# A nanobody against a Rickettsiales head-tail adaptor protein

The nanobody covered a largely β-stranded surface of the head-tail adaptor protein from Rickettsiales, where exposed strand edges and aromatic and aliphatic side chains lay between lysine-bearing loops. Nothing here was measured: every structure and outcome is a prediction.

Target sequence: MIKNFSEMNQRVNLFTHDKIYDQYGGYIIDWKEYIKIWAKKELLEEDIKSKKSDIKKQALYKFTIRHVQNISLPLKLQCNLDNYFVNQIKQDKQNKKYMVLFGKLYGE

Starting nanobody: DVQLQESGGGLVQAGGSLRLSCAASGSIDVYVVLGWWRQAPGKEREFVARIDWQGSTVLADSVKGRFTISIDSAENTLALQMNRLKPEDTAVYYCFAVFFRQYWGQGTQVTVSS

The predicted pose of the binder on its target:
Amino acid sequence: MIKNFSEMNQRVNLFTHDKIYDQYGGYIIDWKEYIKIWAKKELLEEDIKSKKSDIKKQALYKFTIRHVQNISLPLKLQCNLDNYFVNQIKQDKQNKKYMVLFGKLYGE
Amino acid sequence: DVQLQESGGGLVQAGGSLRLSCAASGSIDVYVVLGWWRQAPGKEREFVARIDWQGSTVLADSVKGRFTISIDSAENTLALQMNRLKPEDTAVYYCFAVFFRQYWGQGTQVTVSS
Repeated sequence: MIKNFSEMNQRVNLFTHDKIYDQYGGYIIDWKEYIKIWAKKELLEEDIKSKKSDIKKQALYKFTIRHVQNISLPLKLQCNLDNYFVNQIKQDKQNKKYMVLFGKLYGE
Repeated sequence: DVQLQESGGGLVQAGGSLRLSCAASGSIDVYVVLGWWRQAPGKEREFVARIDWQGSTVLADSVKGRFTISIDSAENTLALQMNRLKPEDTAVYYCFAVFFRQYWGQGTQVTVSS
């Protein structure tokens, strides 16, 4: 896991969400900036979906950050103009001052 | 941009079944919500069903017990199984997806004859 500060060299912007219901029984998500923080970013796997020819690959990334309070899934994470859908959070097993966010790169 | 493509519409006799599919240009498990709307001639758009990223579903009262919404991760498609169709189900059905923005498909016509 994180061994020293130099491994956390990526600046990420975390967004939380509110649901805004529309007049037609659906809703949209209003993403709001919450915190900018340093992270270690690691590529875990290329997410190769279905045999359909028009399906784009989605990569899975692991972001390690220091512990942040008052966040709930799902999260939007922005790093270097790329957006990631975060649907899983885990406590760092070796150091409880850190948490791990798992995010899929959202295509364009 | 996200692109959504509906398929599976057509003409069906009352009491019949149809299965609509919606293919997305990216992995569909990155969307917060996926769902279906419909619009009949001369009527406002009507919510039909949605499924969220945790798998929780909501259906409109008018279709509960007859329609089922699901995700096929292997085929990367959203599906709407429509059973016991009625003439009042006649409409253009639109797939929608929500993440950073709302995205809509172009629609597929479902016509239910008496």

Numbering runs sequentially along each chain rather than by an antibody scheme. Each variant was built on the incumbent, the best design up to that point, and compared with it.

## The CDR3 tip and its neighbouring loops

F99L/F100T replaced both phenylalanines of CDR3. F99 had hydrogen-bonded through its backbone to target W31 and lain against target W31, F85 and Y106, while F100 met target W31, K76, N83 and Y106. The variant was a poorer predicted binder and could not be docked reliably. Losing both rings may have left too little to seat the loop in this background.

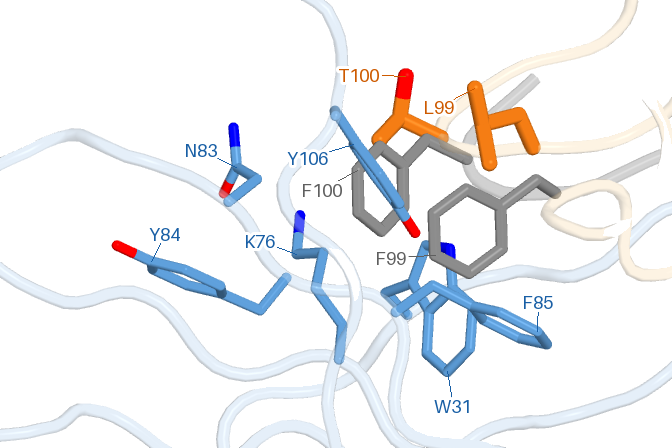
F99L/F100T near target W31, F85 and Y106, with old side chains gray, new ones orange and target residues blue. Here and below, any dashes link polar atoms that lie close in one sampled model; some don't hold up in repeat predictions, and the text doesn't count them.

Q54R changed a CDR2 residue that had no consistent partner on the target. Predicted binding was essentially unchanged. The arginine only grazed target L73, a hydrophobic neighbour with little to offer a charge.

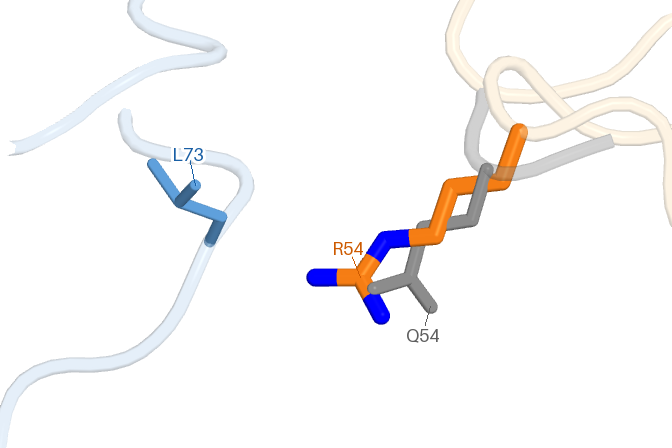
Q54R beside target L73.

D29G/F99L removed a salt bridge from CDR1 to target K104, along with the ring lying against target W31, F85 and Y106. This was neither a better nor a poorer predicted binder. G29 made no steady contact, but L99 kept the backbone bond and still met target F85 and Y106. Binder F100 also reached target Y84 and F85, perhaps offsetting the losses.

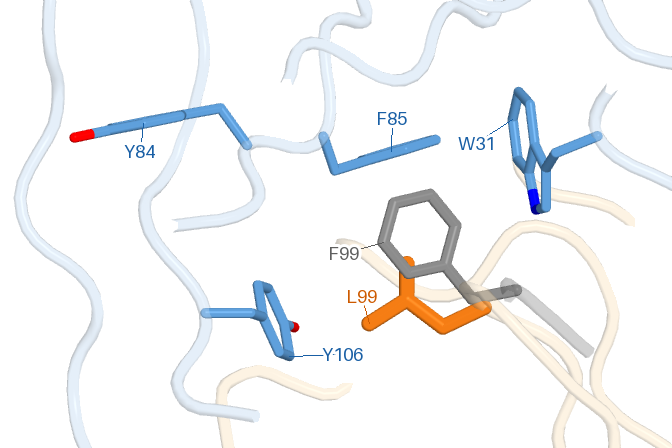
F99L with target W31, F85 and Y106.

G26S/F99L paired the same CDR3 mutation with one at a CDR1 glycine that had brushed target Q58. The result was a better predicted binder, and it became the incumbent. L99 and F100 behaved as in the previous variant, while S26 lightly touched target I55, K56 and Q58. Serine, the retained salt bridge, or both could explain why this pairing fared differently.

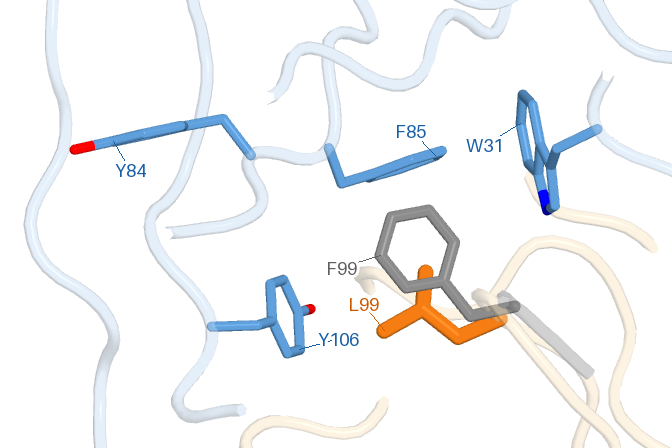
F99L among target W31, Y84, F85 and Y106.

## Along the target's G25–I28 strand

In R50N/Q102K, the CDR2 arginine had bonded to the backbone of target G25, and the CDR3 glutamine had bonded to that of target Y27 while touching target I28. The variant was a comparable predicted binder. Both bonds disappeared, with N50 skimming target G26 and Y27 and K102 still against I28. Either the bonds were worth little or new contacts from binder V32 and F47 compensated.

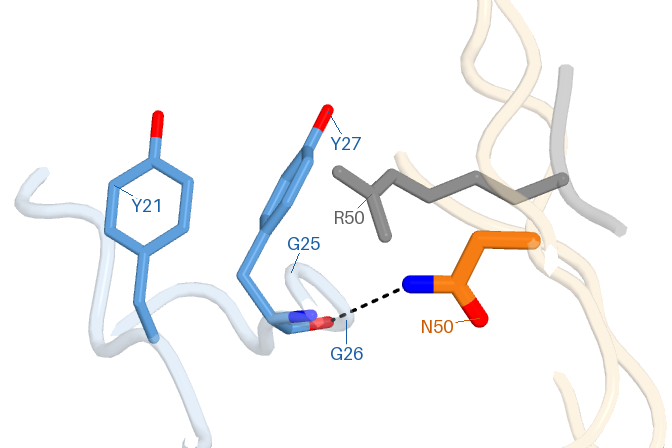
R50N near target G25, G26 and Y27.

R50I/F96V again removed the arginine bonded to target G25, together with a CDR3 ring that just reached target Y27. Predicted binding again held level. V96 had no steady partner, and I50 settled against Y27, suggesting that nonpolar contact could stand in for the hydrogen bond.

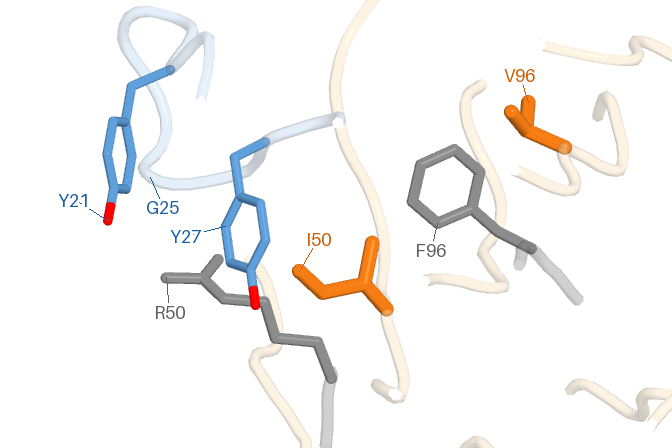
R50I/F96V near target Y21, G25 and Y27.

## CDR1 and CDR3 across the sheet

S27G/F100T altered a CDR1 serine whose backbone paired with target K56, and the ring spanning target W31, K76, N83, Y84, F85 and Y106. A better predicted binder emerged and took over as incumbent.

The nanobody shifted, leaving G27 lightly against target I55 and Q58, and T100 at the fringe of target I28, I29, W31 and E108. Binder L99 now paired backbone to backbone with target I29, and framework N76 bonded to the backbone of target K56. F99L/F100T had fared poorly in the starting background, so the altered CDR1 probably helped make this arrangement possible.

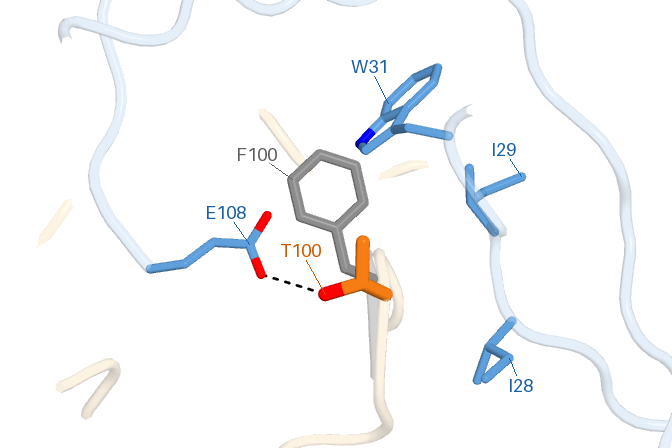
F100T near target I28, I29, W31 and E108, with the old binder laid onto the new pose.

D29G/V98T removed the aspartate salt-bridged to target K104 and changed a CDR3 valine resting on target I28. This variant was a better predicted binder and was carried forward. Threonine, similar in shape to valine, kept the I28 contact and added a hydrogen bond to the backbone of target Y27. G29 only skirted target Q58, F85 and K104, but binder V30 now lay against K104 and binder G27 bonded to Q58. A closer fit of either loop may have outweighed the lost charge pair.

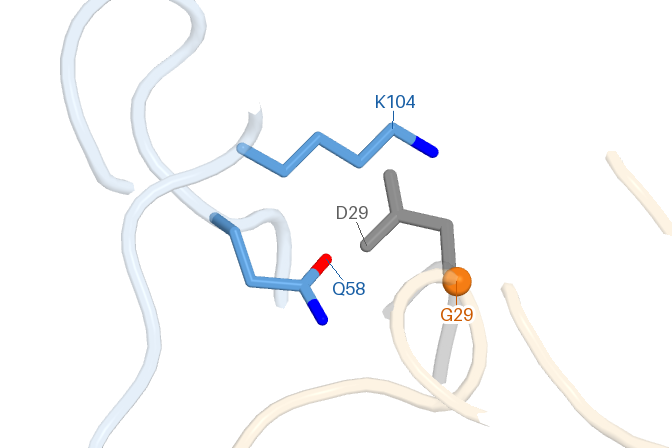
D29G with target Q58 and K104.

L99Y/T100N changed the leucine that paired with target I29 and lay against target F85 and Y106, plus the threonine grazing target I28, I29 and W31. It was a far poorer predicted binder, with no dependable placement. Tyrosine may have been too bulky for the shifted loop, although asparagine could also have been responsible.

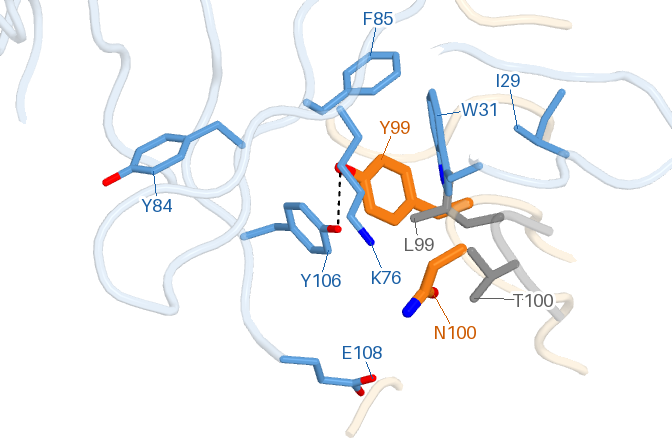
L99Y/T100N near target I29, W31, F85 and Y106.

Y31L concerned a CDR1 tyrosine that had touched target Y106 at the start but by now had no steady partner. The leucine variant proved a better predicted binder and became the incumbent. L31 had no steady partner either, so the contacts did not explain the gain.

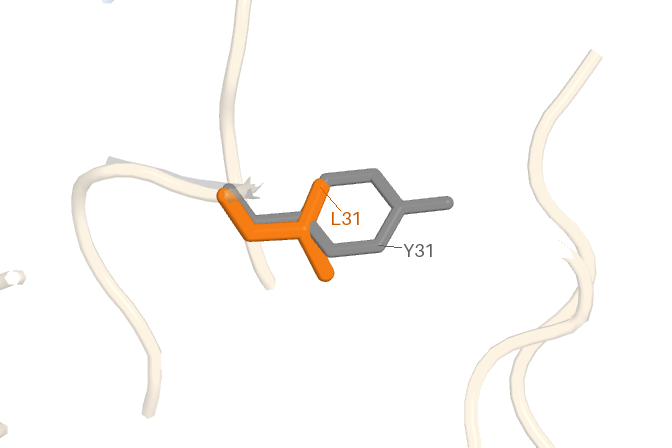
Y31L, with no target residue close enough to be drawn.

## Around the target's F85 patch

G29F/V30P replaced the glycine skirting target Q58, F85 and K104 and the valine nestled against target F85, K104 and Y106. The pair gave a much poorer predicted binder. F29 reached target F85, N87 and K104, while P30 kept F85 and Y106 but lost K104. Exchanging a flexible glycine and adding a rigid proline may have strained CDR1.

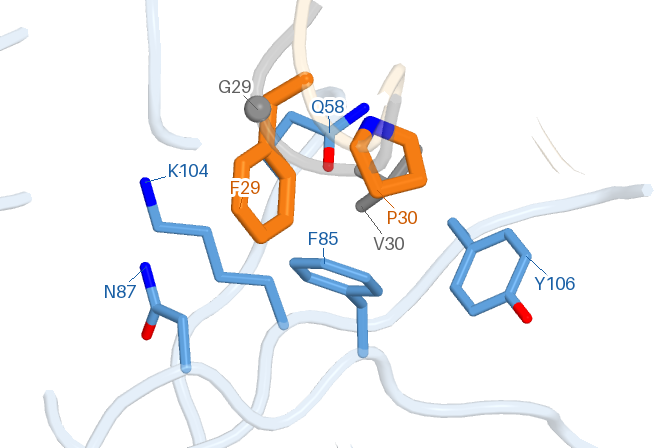
G29F/V30P among target Q58, F85, N87, K104 and Y106.

L99D/Q102H changed the leucine against target F85 and Y106 and a glutamine that by then only brushed target D22 and I28. The variant was a poorer predicted binder. H102 hydrogen-bonded to D22 and also met target Y24 and I28. D99 preserved the backbone pairing with target I29 but lost the aromatic contacts, and a carboxylate beside that nonpolar patch was the likelier cost.

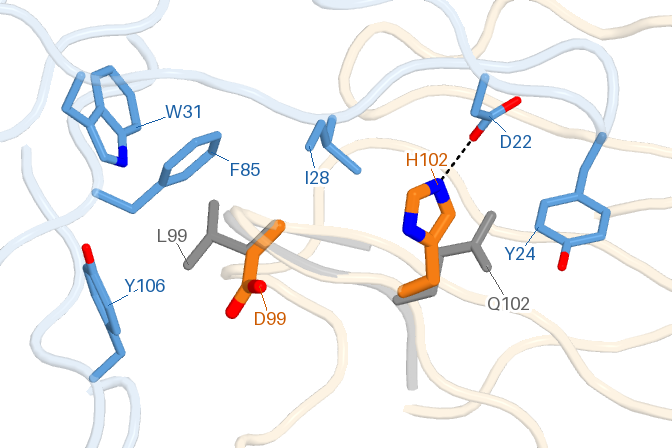
L99D/Q102H with target D22, Y24, I28, F85 and Y106.

W53F trimmed the CDR2 ring lying on target L73, P74 and N87. It yielded an equivalent predicted binder. Phenylalanine kept those partners and reached target F85, so the larger indole seemed unnecessary.

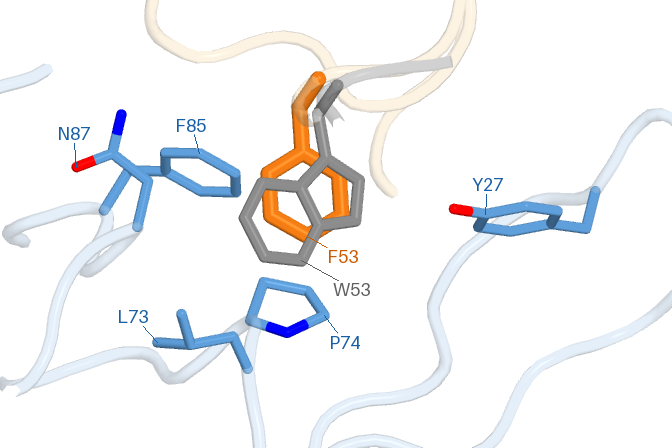
W53F against target L73, P74, F85 and N87.

## The target's Y27–W31 edge and the loops beside it

T98V/T100L replaced both CDR3 threonines. T98 had touched target Y27 and I28 and bonded to the Y27 backbone, while T100 grazed target I28, I29 and W31. This was a far poorer predicted binder, for which no convincing pose emerged. Valine could not supply the hydroxyl bond, and leucine may have fitted badly at the strand edge, but their effects could not be separated.

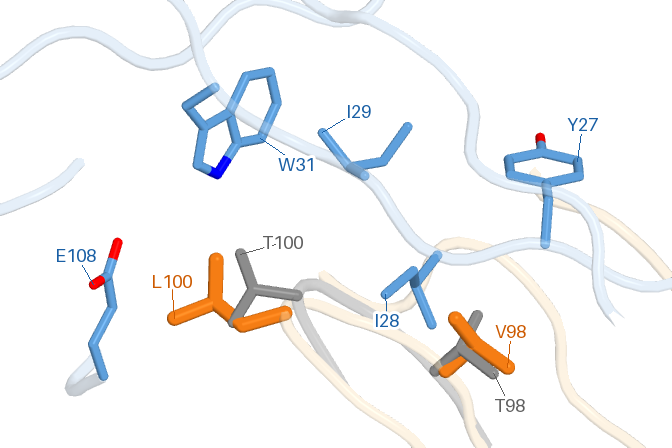
T98V/T100L near target Y27, I28, I29 and W31, with the variant laid onto the earlier design's pose.

V32I/R50H enlarged a CDR1 valine set among target Y27, I29 and F85. It also replaced the arginine, which now touched target G25 and bonded to the backbone of target Y24. The combination was a poorer predicted binder. I32 kept the same partners, H50 lost the bond, and binder L99 came away from target F85. The extra methyl may have crowded L99, or the arginine may have mattered more in this pose.

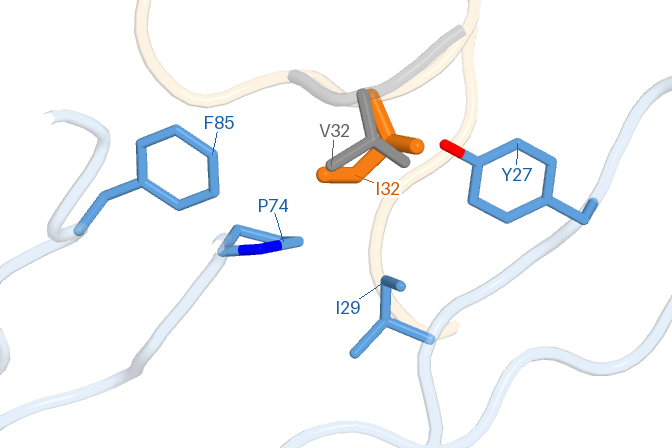
V32I with target Y27, I29, P74 and F85.

R50T/T100L removed the same bond to target Y24 and the threonine beside target I28, I29 and W31. The outcome was a much poorer predicted binder. The nanobody moved, with T50 merely brushing target Y27 and L100 occupying the old F100 site by target K76, N83 and F85. Binder V30, V32 and W37 lost contact with target F85, Y27 and Y24 respectively. Leucine may have drawn CDR3 away from its better seat, though it was never tested alone.

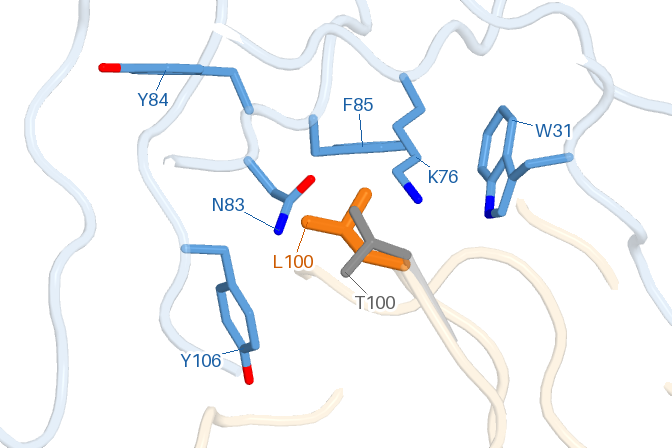
T100L near target K76, N83 and F85, with the old binder laid onto the new pose.

## CDR1 beside target K104

G29F by itself replaced the glycine next to target Q58, F85 and K104. It made a poorer predicted binder, even though the ring lay against K104. In this pose the loop apparently benefited from glycine's small size or backbone freedom. The steeper fall with G29F/V30P suggested that proline had carried an additional cost.

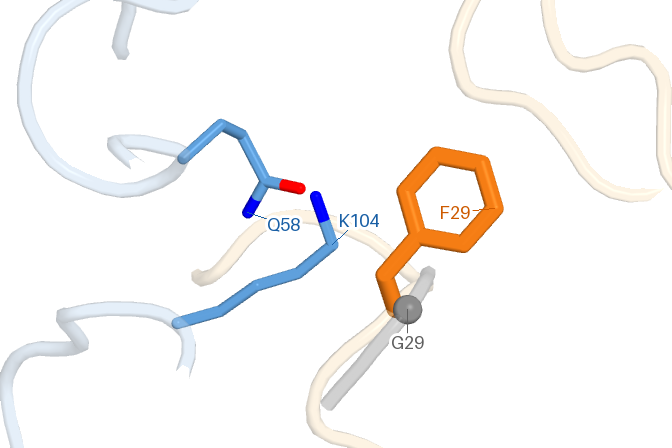
G29F beside target Q58 and K104.

G29K/L99N changed that glycine and the leucine touching target F85 and Y106. The variant was a far poorer predicted binder and could not be placed with confidence. Lysine would have brought like charge near target K104, and asparagine a polar group onto the aromatic patch, so either could have contributed.

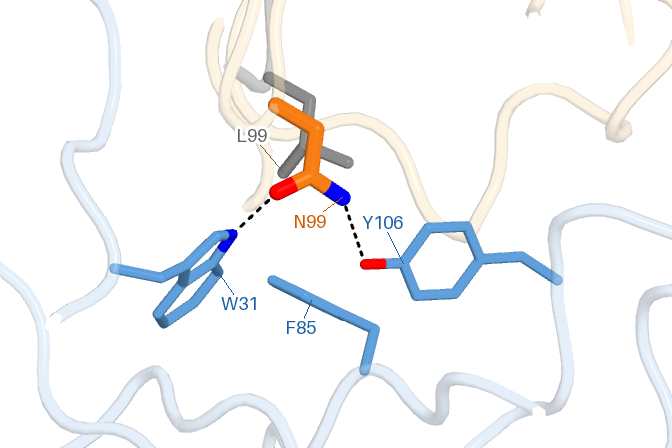
L99N near target W31, F85 and Y106.

## What the target wants from a binder

The best design overall carried G26S/S27G/D29G/Y31L/V98T/F99L/F100T. It was a far better predicted binder than the starting nanobody, with a confidently modelled interface.

Final nanobody: DVQLQESGGGLVQAGGSLRLSCAASSGIGVLVVLGWWRQAPGKEREFVARIDWQGSTVLADSVKGRFTISIDSAENTLALQMNRLKPEDTAVYYCFATLTRQYWGQGTQVTVSS

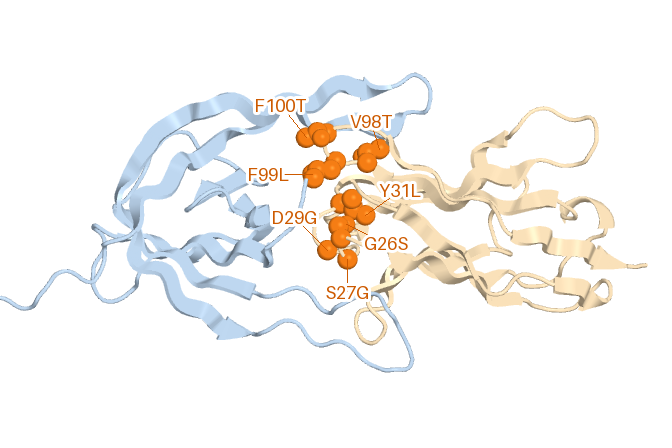
The final complex, with the target pale blue, the binder pale orange and side chains that differ from the start as orange spheres.

The predictions favored a binder that satisfied exposed target backbone. Binder L99 paired with target I29, T98 bonded to target Y27, R50 to target Y24, N76 to target K56 and D1 to target E108, while the S26 backbone bonded to target Q58.

Modest aliphatic side chains at binder positions 30, 32 and 99 suited the nonpolar surface formed by target Y27, I29, F85 and Y106. Either tryptophan or phenylalanine at binder 53 served to cover target L73 and P74. The favored loops also had glycine at 27 and 29, leucine at 31 and threonine at 98 and 100, although of these only positions 29 and 31 were tested singly.

In the final pose, the predictions argued against phenylalanine at binder 29, especially with proline at 30. On the evidence of paired mutations, they also disfavored polar or charged residues at 99 and leucine at 100.